Designing a minibinder against ribonuclease VapC

The target is bacterial VapC, a ribonuclease from a family of toxin-antitoxin systems. Its binding site is mostly helical, with hydrophobic side chains bordered by charged ones.

Target sequence: MKPPAFIDTSHIIALVDTDDEYHALANLAGEALTGKMVTTEAVLIEFGNALSKAKYKQLAFDTIADLRNDPNIEIAPVDISLIDRALAMFGSYQDKDWSLTDCISFVVMRERGLAEALTADHHFEQAGFRAILRDLKNQNLHS

The 81-residue starting binder: MLTEEERKKSRKKSHKIMLKFYKENRPNFDLDDDKDFQEYMSKASKVLKKENPKILALQFLAVVILLLDEDLLEEVIKKNQ

A model of the two together, with the target as the first chain:
Amino acid sequence: MKPPAFIDTSHIIALVDTDDEYHALANLAGEALTGKMVTTEAVLIEFGNALSKAKYKQLAFDTIADLRNDPNIEIAPVDISLIDRALAMFGSYQDKDWSLTDCISFVVMRERGLAEALTADHHFEQAGFRAILRDLKNQNLHS
Amino acid sequence: MLTEEERKKSRKKSHKIMLKFYKENRPNFDLDDDKDFQEYMSKASKVLKKENPKILALQFLAVVILLLDEDLLEEVIKKNQ
Repeated sequence: MKPPAFIDTSHIIALVDTDDEYHALANLAGEALTGKMVTTEAVLIEFGNALSKAKYKQLAFDTIADLRNDPNIEIAPVDISLIDRALAMFGSYQDKDWSLTDCISFVVMRERGLAEALTADHHFEQAGFRAILRDLKNQNLHS
Repeated sequence: MLTEEERKKSRKKSHKIMLKFYKENRPNFDLDDDKDFQEYMSKASKVLKKENPKILALQFLAVVILLLDEDLLEEVIKKNQ
């Protein structure tokens, strides 16, 4: 059985922003994945902050509710123990532009043995994970 | 878990639902007005969930956002004729 894919904020943003470079690839990648997926409460917070204009608040609220209610998506809680482990990573890689949310994601992925993320963010590649949207973009350039 | 054919069928069904919603409702809303925008999107979301209640969260989001990409929506309308 294939391990779950991790859902990163950039994937969800690519879905909602029709002008996003990865908009079409995010739609394609979501249709191709049939297994379970994992994300974190920090990703949901980051997405909600990105869509904080009043016009988009209902869309953000509904999207977060749908993600939380989807039986194929696990939302990892962000407790103080996870934050401490993420901060340790954040402080150790001072030459990387990894956000604290990135570090929370990387800790969850390592601890759960996840190898792939729905993301357009090259930081996931730097951390040793497959960035599905970036791989699809590269494959389209060779096709 | 849905098969590839079931996902394709669900996607086509969802597109048909949103095209019908667009034709019936778009003229009644000014999407530059925030209250109208919110009502339009809320109404669309309710219709789609009612007609395709097993739709996956990321697919639901993608299909509802189609209503905001009117150039792509017009292309989808042309292909479905």

Nothing here comes from the bench: structures and binding outcomes alike are computed.

In the starting model, binder helix 3 rests Ala57, Leu58, Leu61 and Ile65 on a surface that includes target Leu15, Val16 and Leu67. Helix 2 reaches target Lys55 and Tyr56, and helix 1 meets target Glu31 and Thr34. Each variant adds one binder mutation to the parent, meaning the best design so far.

1. p.Asp69Phe replaces a loop aspartate lying against target Thr18. Against the parent, it likely loses heavily on binding. No reliable bound arrangement emerges, so there are no new contacts to read. A large hydrophobic ring may be ill suited to this polar spot.

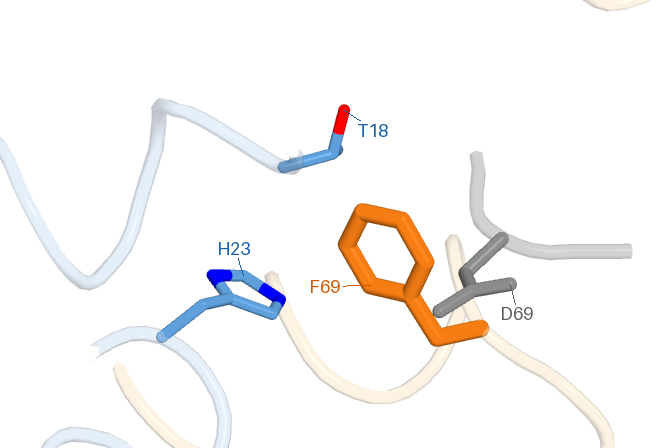
p.Asp69Phe near target Thr18 and His23, with the old side chain gray, the new one orange and target residues blue. These views use one predicted model apiece and draw its polar contacts as dashes; a bond that most other predictions lack is treated as absent in the text.

2. p.Ala57Arg changes a helix 3 alanine that nestles among target Asp66, Leu67 and Asp70 and hydrogen-bonds to Asp70 through its backbone. This binder should bind far less avidly than the parent, and its placement becomes uncertain. The nearby acids look inviting for arginine, but there is probably too little room.

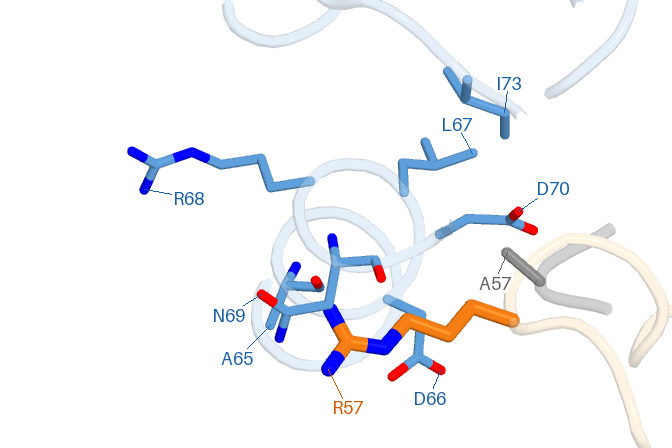
p.Ala57Arg overlaid on the parent's pose, with target residues including Asp66, Leu67 and Asp70.

3. p.Ala57Ile puts a branched hydrocarbon in place of the same alanine beside target Leu67. Predicted binding is severely impaired, with no dependable model of the complex. Since both a charged and a hydrophobic replacement fail, size is the likely problem.

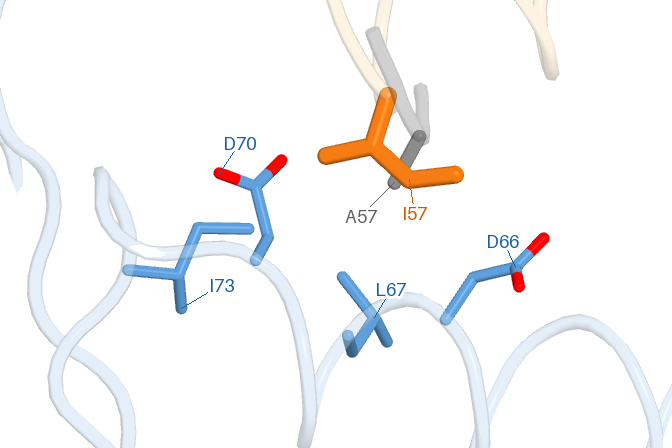
p.Ala57Ile with target Asp66, Leu67, Asp70 and Ile73.

4. p.Phe37Leu removes the helix 2 ring that leans on target Lys55 and Tyr56. This variant is one to drop, as it is expected to bind far worse. It cannot be placed with confidence. Leucine is still hydrophobic, but may lack the broad face needed to cover a tyrosine ring and a lysine's carbon chain.

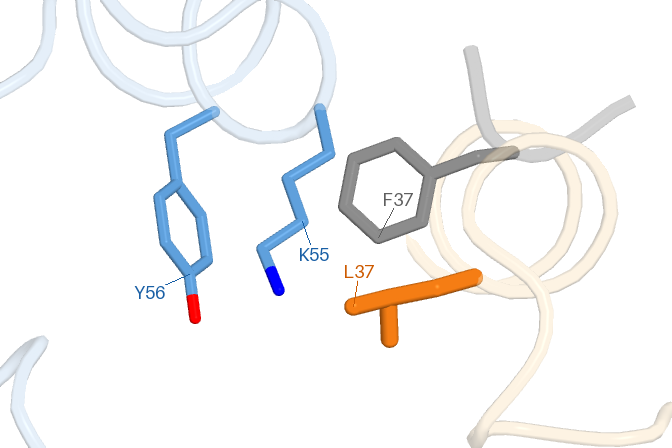
p.Phe37Leu with target Lys55 and Tyr56.

5. p.Ile65Thr alters a helix 3 residue touching target Val16. With it in place, the modelled binder appears to outbind the parent, and it becomes the new parent. Thr65 contacts target Leu15 and Val16 and hydrogen-bonds to the Leu15 backbone. Elsewhere, binder Gln38 gains contact with target Lys55, while binder Leu61 loses target Thr63. Threonine plausibly helps by keeping a branched shape while offering a hydroxyl to exposed backbone.

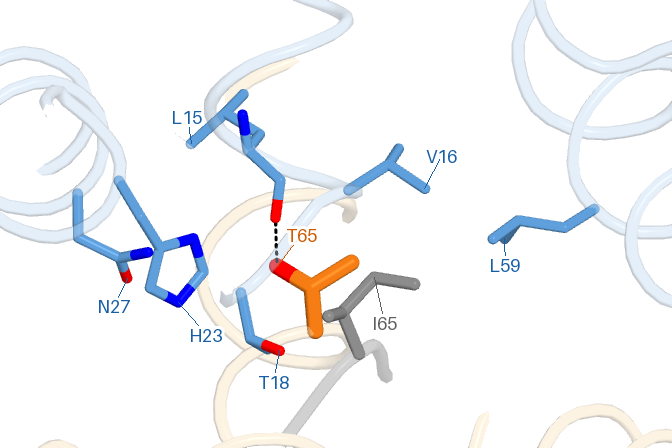
p.Ile65Thr with target residues including Leu15 and Val16.

6. p.Gln59Arg changes a helix 3 glutamine that only grazes target Gly30 and Glu31. It likely ties with the parent on binding and is not carried forward. Arginine brushes the same residues plus target Ala32, but forms no salt bridge with Glu31, which may be why the added charge earns nothing.

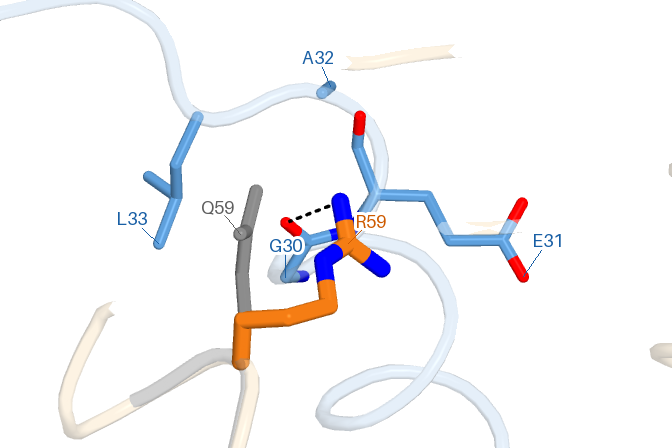
p.Gln59Arg with target Gly30, Glu31, Ala32 and Leu33.

7. p.Asp69Glu lengthens the loop aspartate, which in this parent sits against target His23. The variant should bind much less avidly than the parent, and it has no well-defined position on the target. The charge is unchanged, so together with the phenylalanine result this suggests that aspartate's short reach or its influence on loop shape matters.

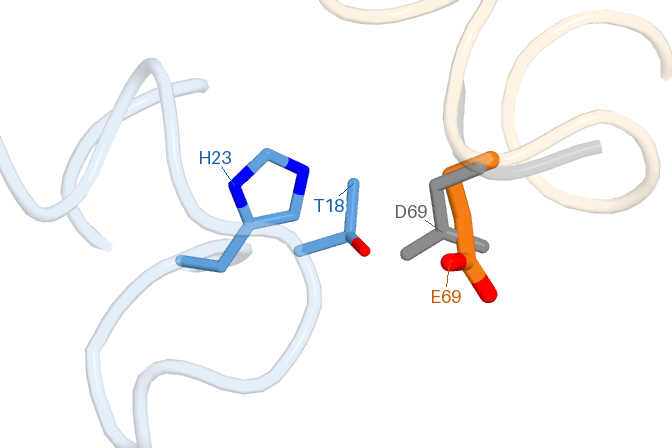
p.Asp69Glu with target Thr18 and His23.

8. p.Phe37Met trades the ring contacting target Lys55 and Tyr56 for a flexible chain. Computed binding is greatly impaired. Met37 still reaches Lys55 but loses Tyr56, suggesting that the contact between the two rings is important.

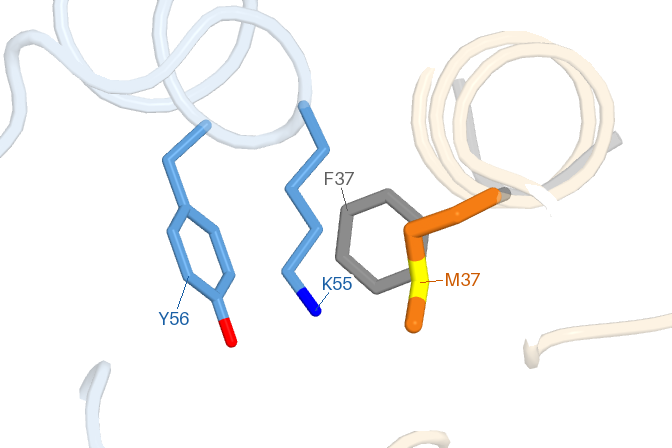
p.Phe37Met with target Lys55 and Tyr56.

9. p.Thr65Gln replaces the threonine that touches target Leu15 and Val16 and bonds to the Leu15 backbone. The variant is dropped, with binding predicted to be far worse and no trustworthy complex to inspect. Glutamine can hydrogen-bond too, but is probably too long for a space that accepts threonine or isoleucine.

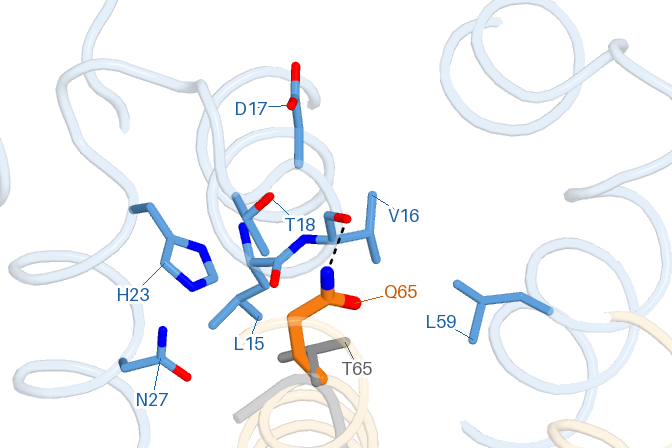
p.Thr65Gln with target residues including Leu15, Val16 and Asp17.

10. p.Ala62Asn enlarges a helix 3 alanine in light contact with target Leu15 and Asn27. With this mutation, the modelled binder appears to underperform the parent badly, and its docking is unresolved. Even a lightly touching alanine may face a gap too narrow for an amide.

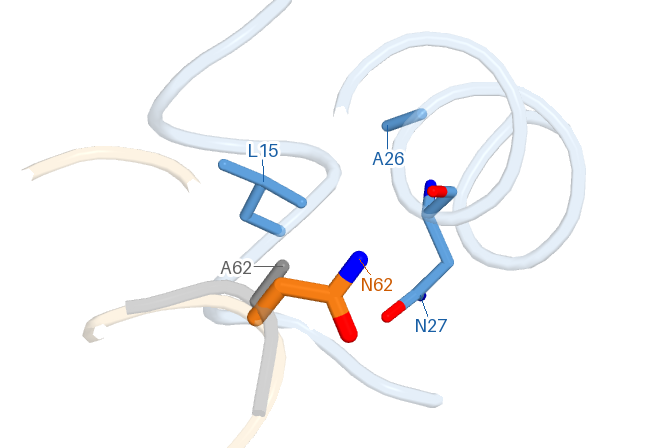
p.Ala62Asn with target Leu15, Ala26 and Asn27.

11. p.Phe37His offers a different ring where phenylalanine meets target Lys55 and Tyr56. Against the parent, it likely loses by a wide margin, with no convincing binding mode. Histidine is smaller and more polar. Taken with leucine and methionine, it suggests that this position needs a side chain both aromatic and hydrophobic.

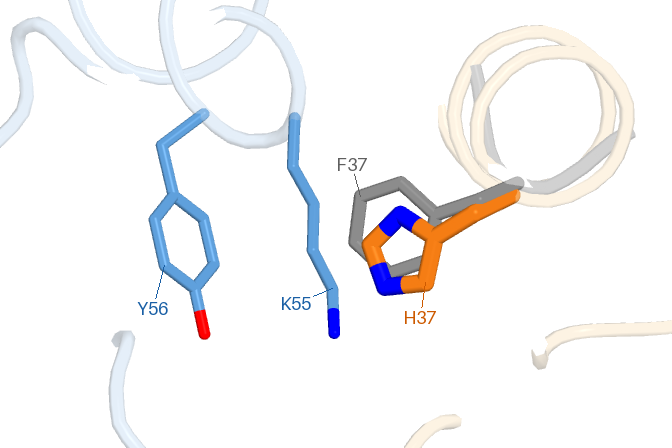
p.Phe37His with target Lys55 and Tyr56.

12. p.Lys79Arg changes a helix 4 lysine that just skims target Leu28. This binder should bind more avidly than the parent, and takes its place. Arg79 lies against Leu28 and forms a salt bridge with target Glu31, although binder Leu66 loses contact with target Asn27. Arginine's longer reach and flat, charged tip probably let it serve both partners at once.

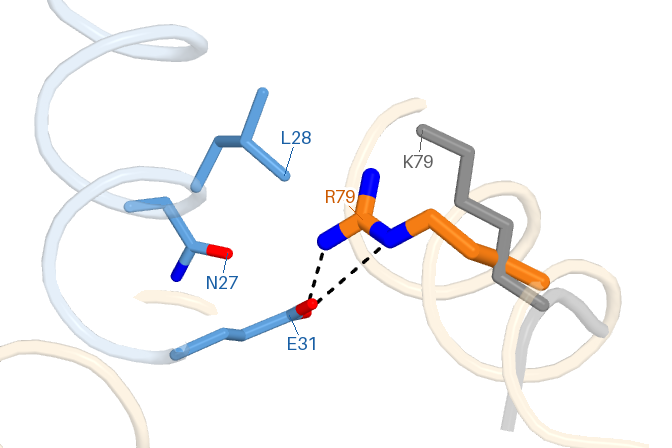
p.Lys79Arg with target Asn27, Leu28 and Glu31.

13. p.Leu31Tyr replaces a loop leucine whose backbone hydrogen-bonds to target Lys55. Predicted binding is impaired, so the parent stays. Tyr31 loses that bond and keeps only a marginal contact with Lys55. The bulkier side chain may shift the loop, which would explain how a side-chain swap breaks a backbone interaction.

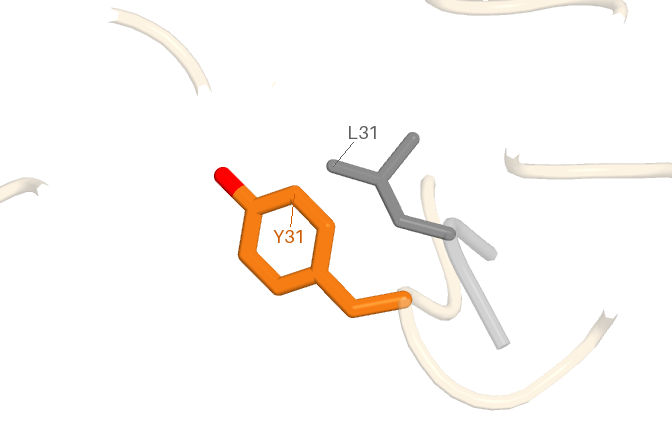
p.Leu31Tyr, with no target residue near enough to draw.

14. p.Leu61Val shortens the helix 3 leucine resting on target Leu15 and Val16. This one is discarded, since it is expected to bind much worse. Its bound geometry is uncertain. Valine probably falls short of the hydrophobic surface, and it is also less comfortable in a helix.

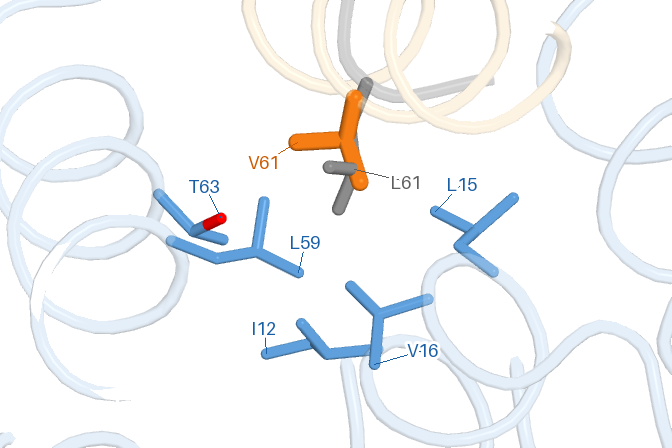
p.Leu61Val with target Ile12, Leu15, Val16, Leu59 and Thr63.

15. p.Gln38Arg replaces a helix 2 glutamine that hydrogen-bonds to the backbone of target Ala54 and touches target Lys55. With it, the modelled binder appears to outbind the parent, and the mutation is carried forward. Arg38 itself hardly reaches either residue, so its own contacts do not explain the gain. Elsewhere, binder Leu56 meets target Asn72, binder Gln59 bonds to the backbone of target Gly30, and binder Leu58 loses target Met37. A small resettling of the interface may be responsible.

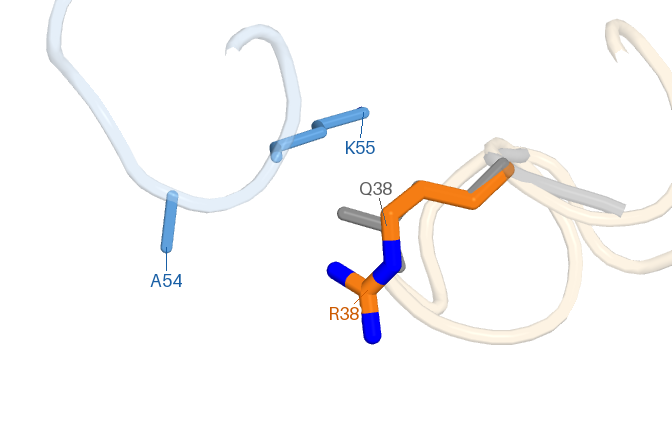
p.Gln38Arg with target Ala54 and Lys55.

16. p.Leu58His changes the helix 3 leucine tucked among target Ile7, His11, Leu33 and Leu67. Against the parent, it likely loses heavily on binding, and no credible complex results. A rigid, polar ring is probably costly to bury in this largely hydrophobic pocket.

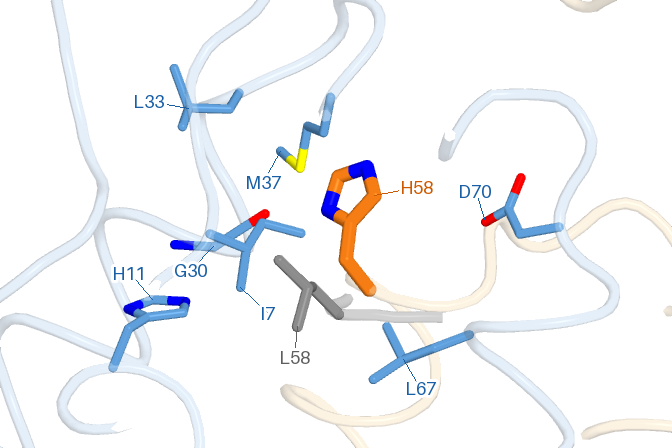
p.Leu58His with target residues including Ile7, His11, Leu33 and Leu67.

The best design overall combines p.Ile65Thr, p.Lys79Arg and p.Gln38Arg. It is predicted to bind far better than the starting binder, and its interface is modelled with confidence.

Final sequence: MLTEEERKKSRKKSHKIMLKFYKENRPNFDLDDDKDFREYMSKASKVLKKENPKILALQFLAVVTLLLDEDLLEEVIKRNQ

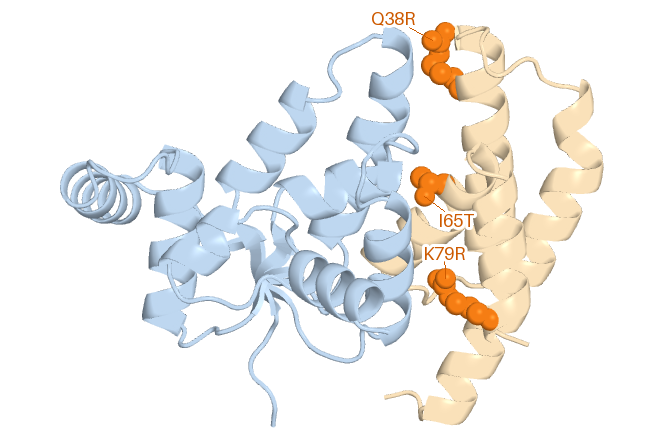
The final complex, with the target pale blue, the binder pale orange and side chains that differ from the start as orange spheres.

So what does VapC want from a binder? The predictions favor a closely fitted helix 3, with leucines at binder positions 58 and 61 for the hydrophobic surface, small alanines at 57 and 62, and a compact threonine at 65 bonding to the backbone of target Leu15.

Around that core, they favor binder Phe37 against target Lys55 and Tyr56, and binder Arg79 spanning target Leu28 and Glu31. In the binder loops, Leu31 preserves a backbone bond to target Lys55, and Asp69 is worth keeping even though it makes no clear contact in the final model. Arginine is preferred to glutamine at binder position 38, for reasons that remain unclear.

The changes to avoid in the binder, by these predictions, are added bulk at 57, 62 or 69, a long side chain at 65, a shorter one at 61, a polar ring at 58, and loss of the hydrophobic ring at 37. A nearby target acid is not enough to justify an arginine, which seems to need both room and the right approach to form a salt bridge.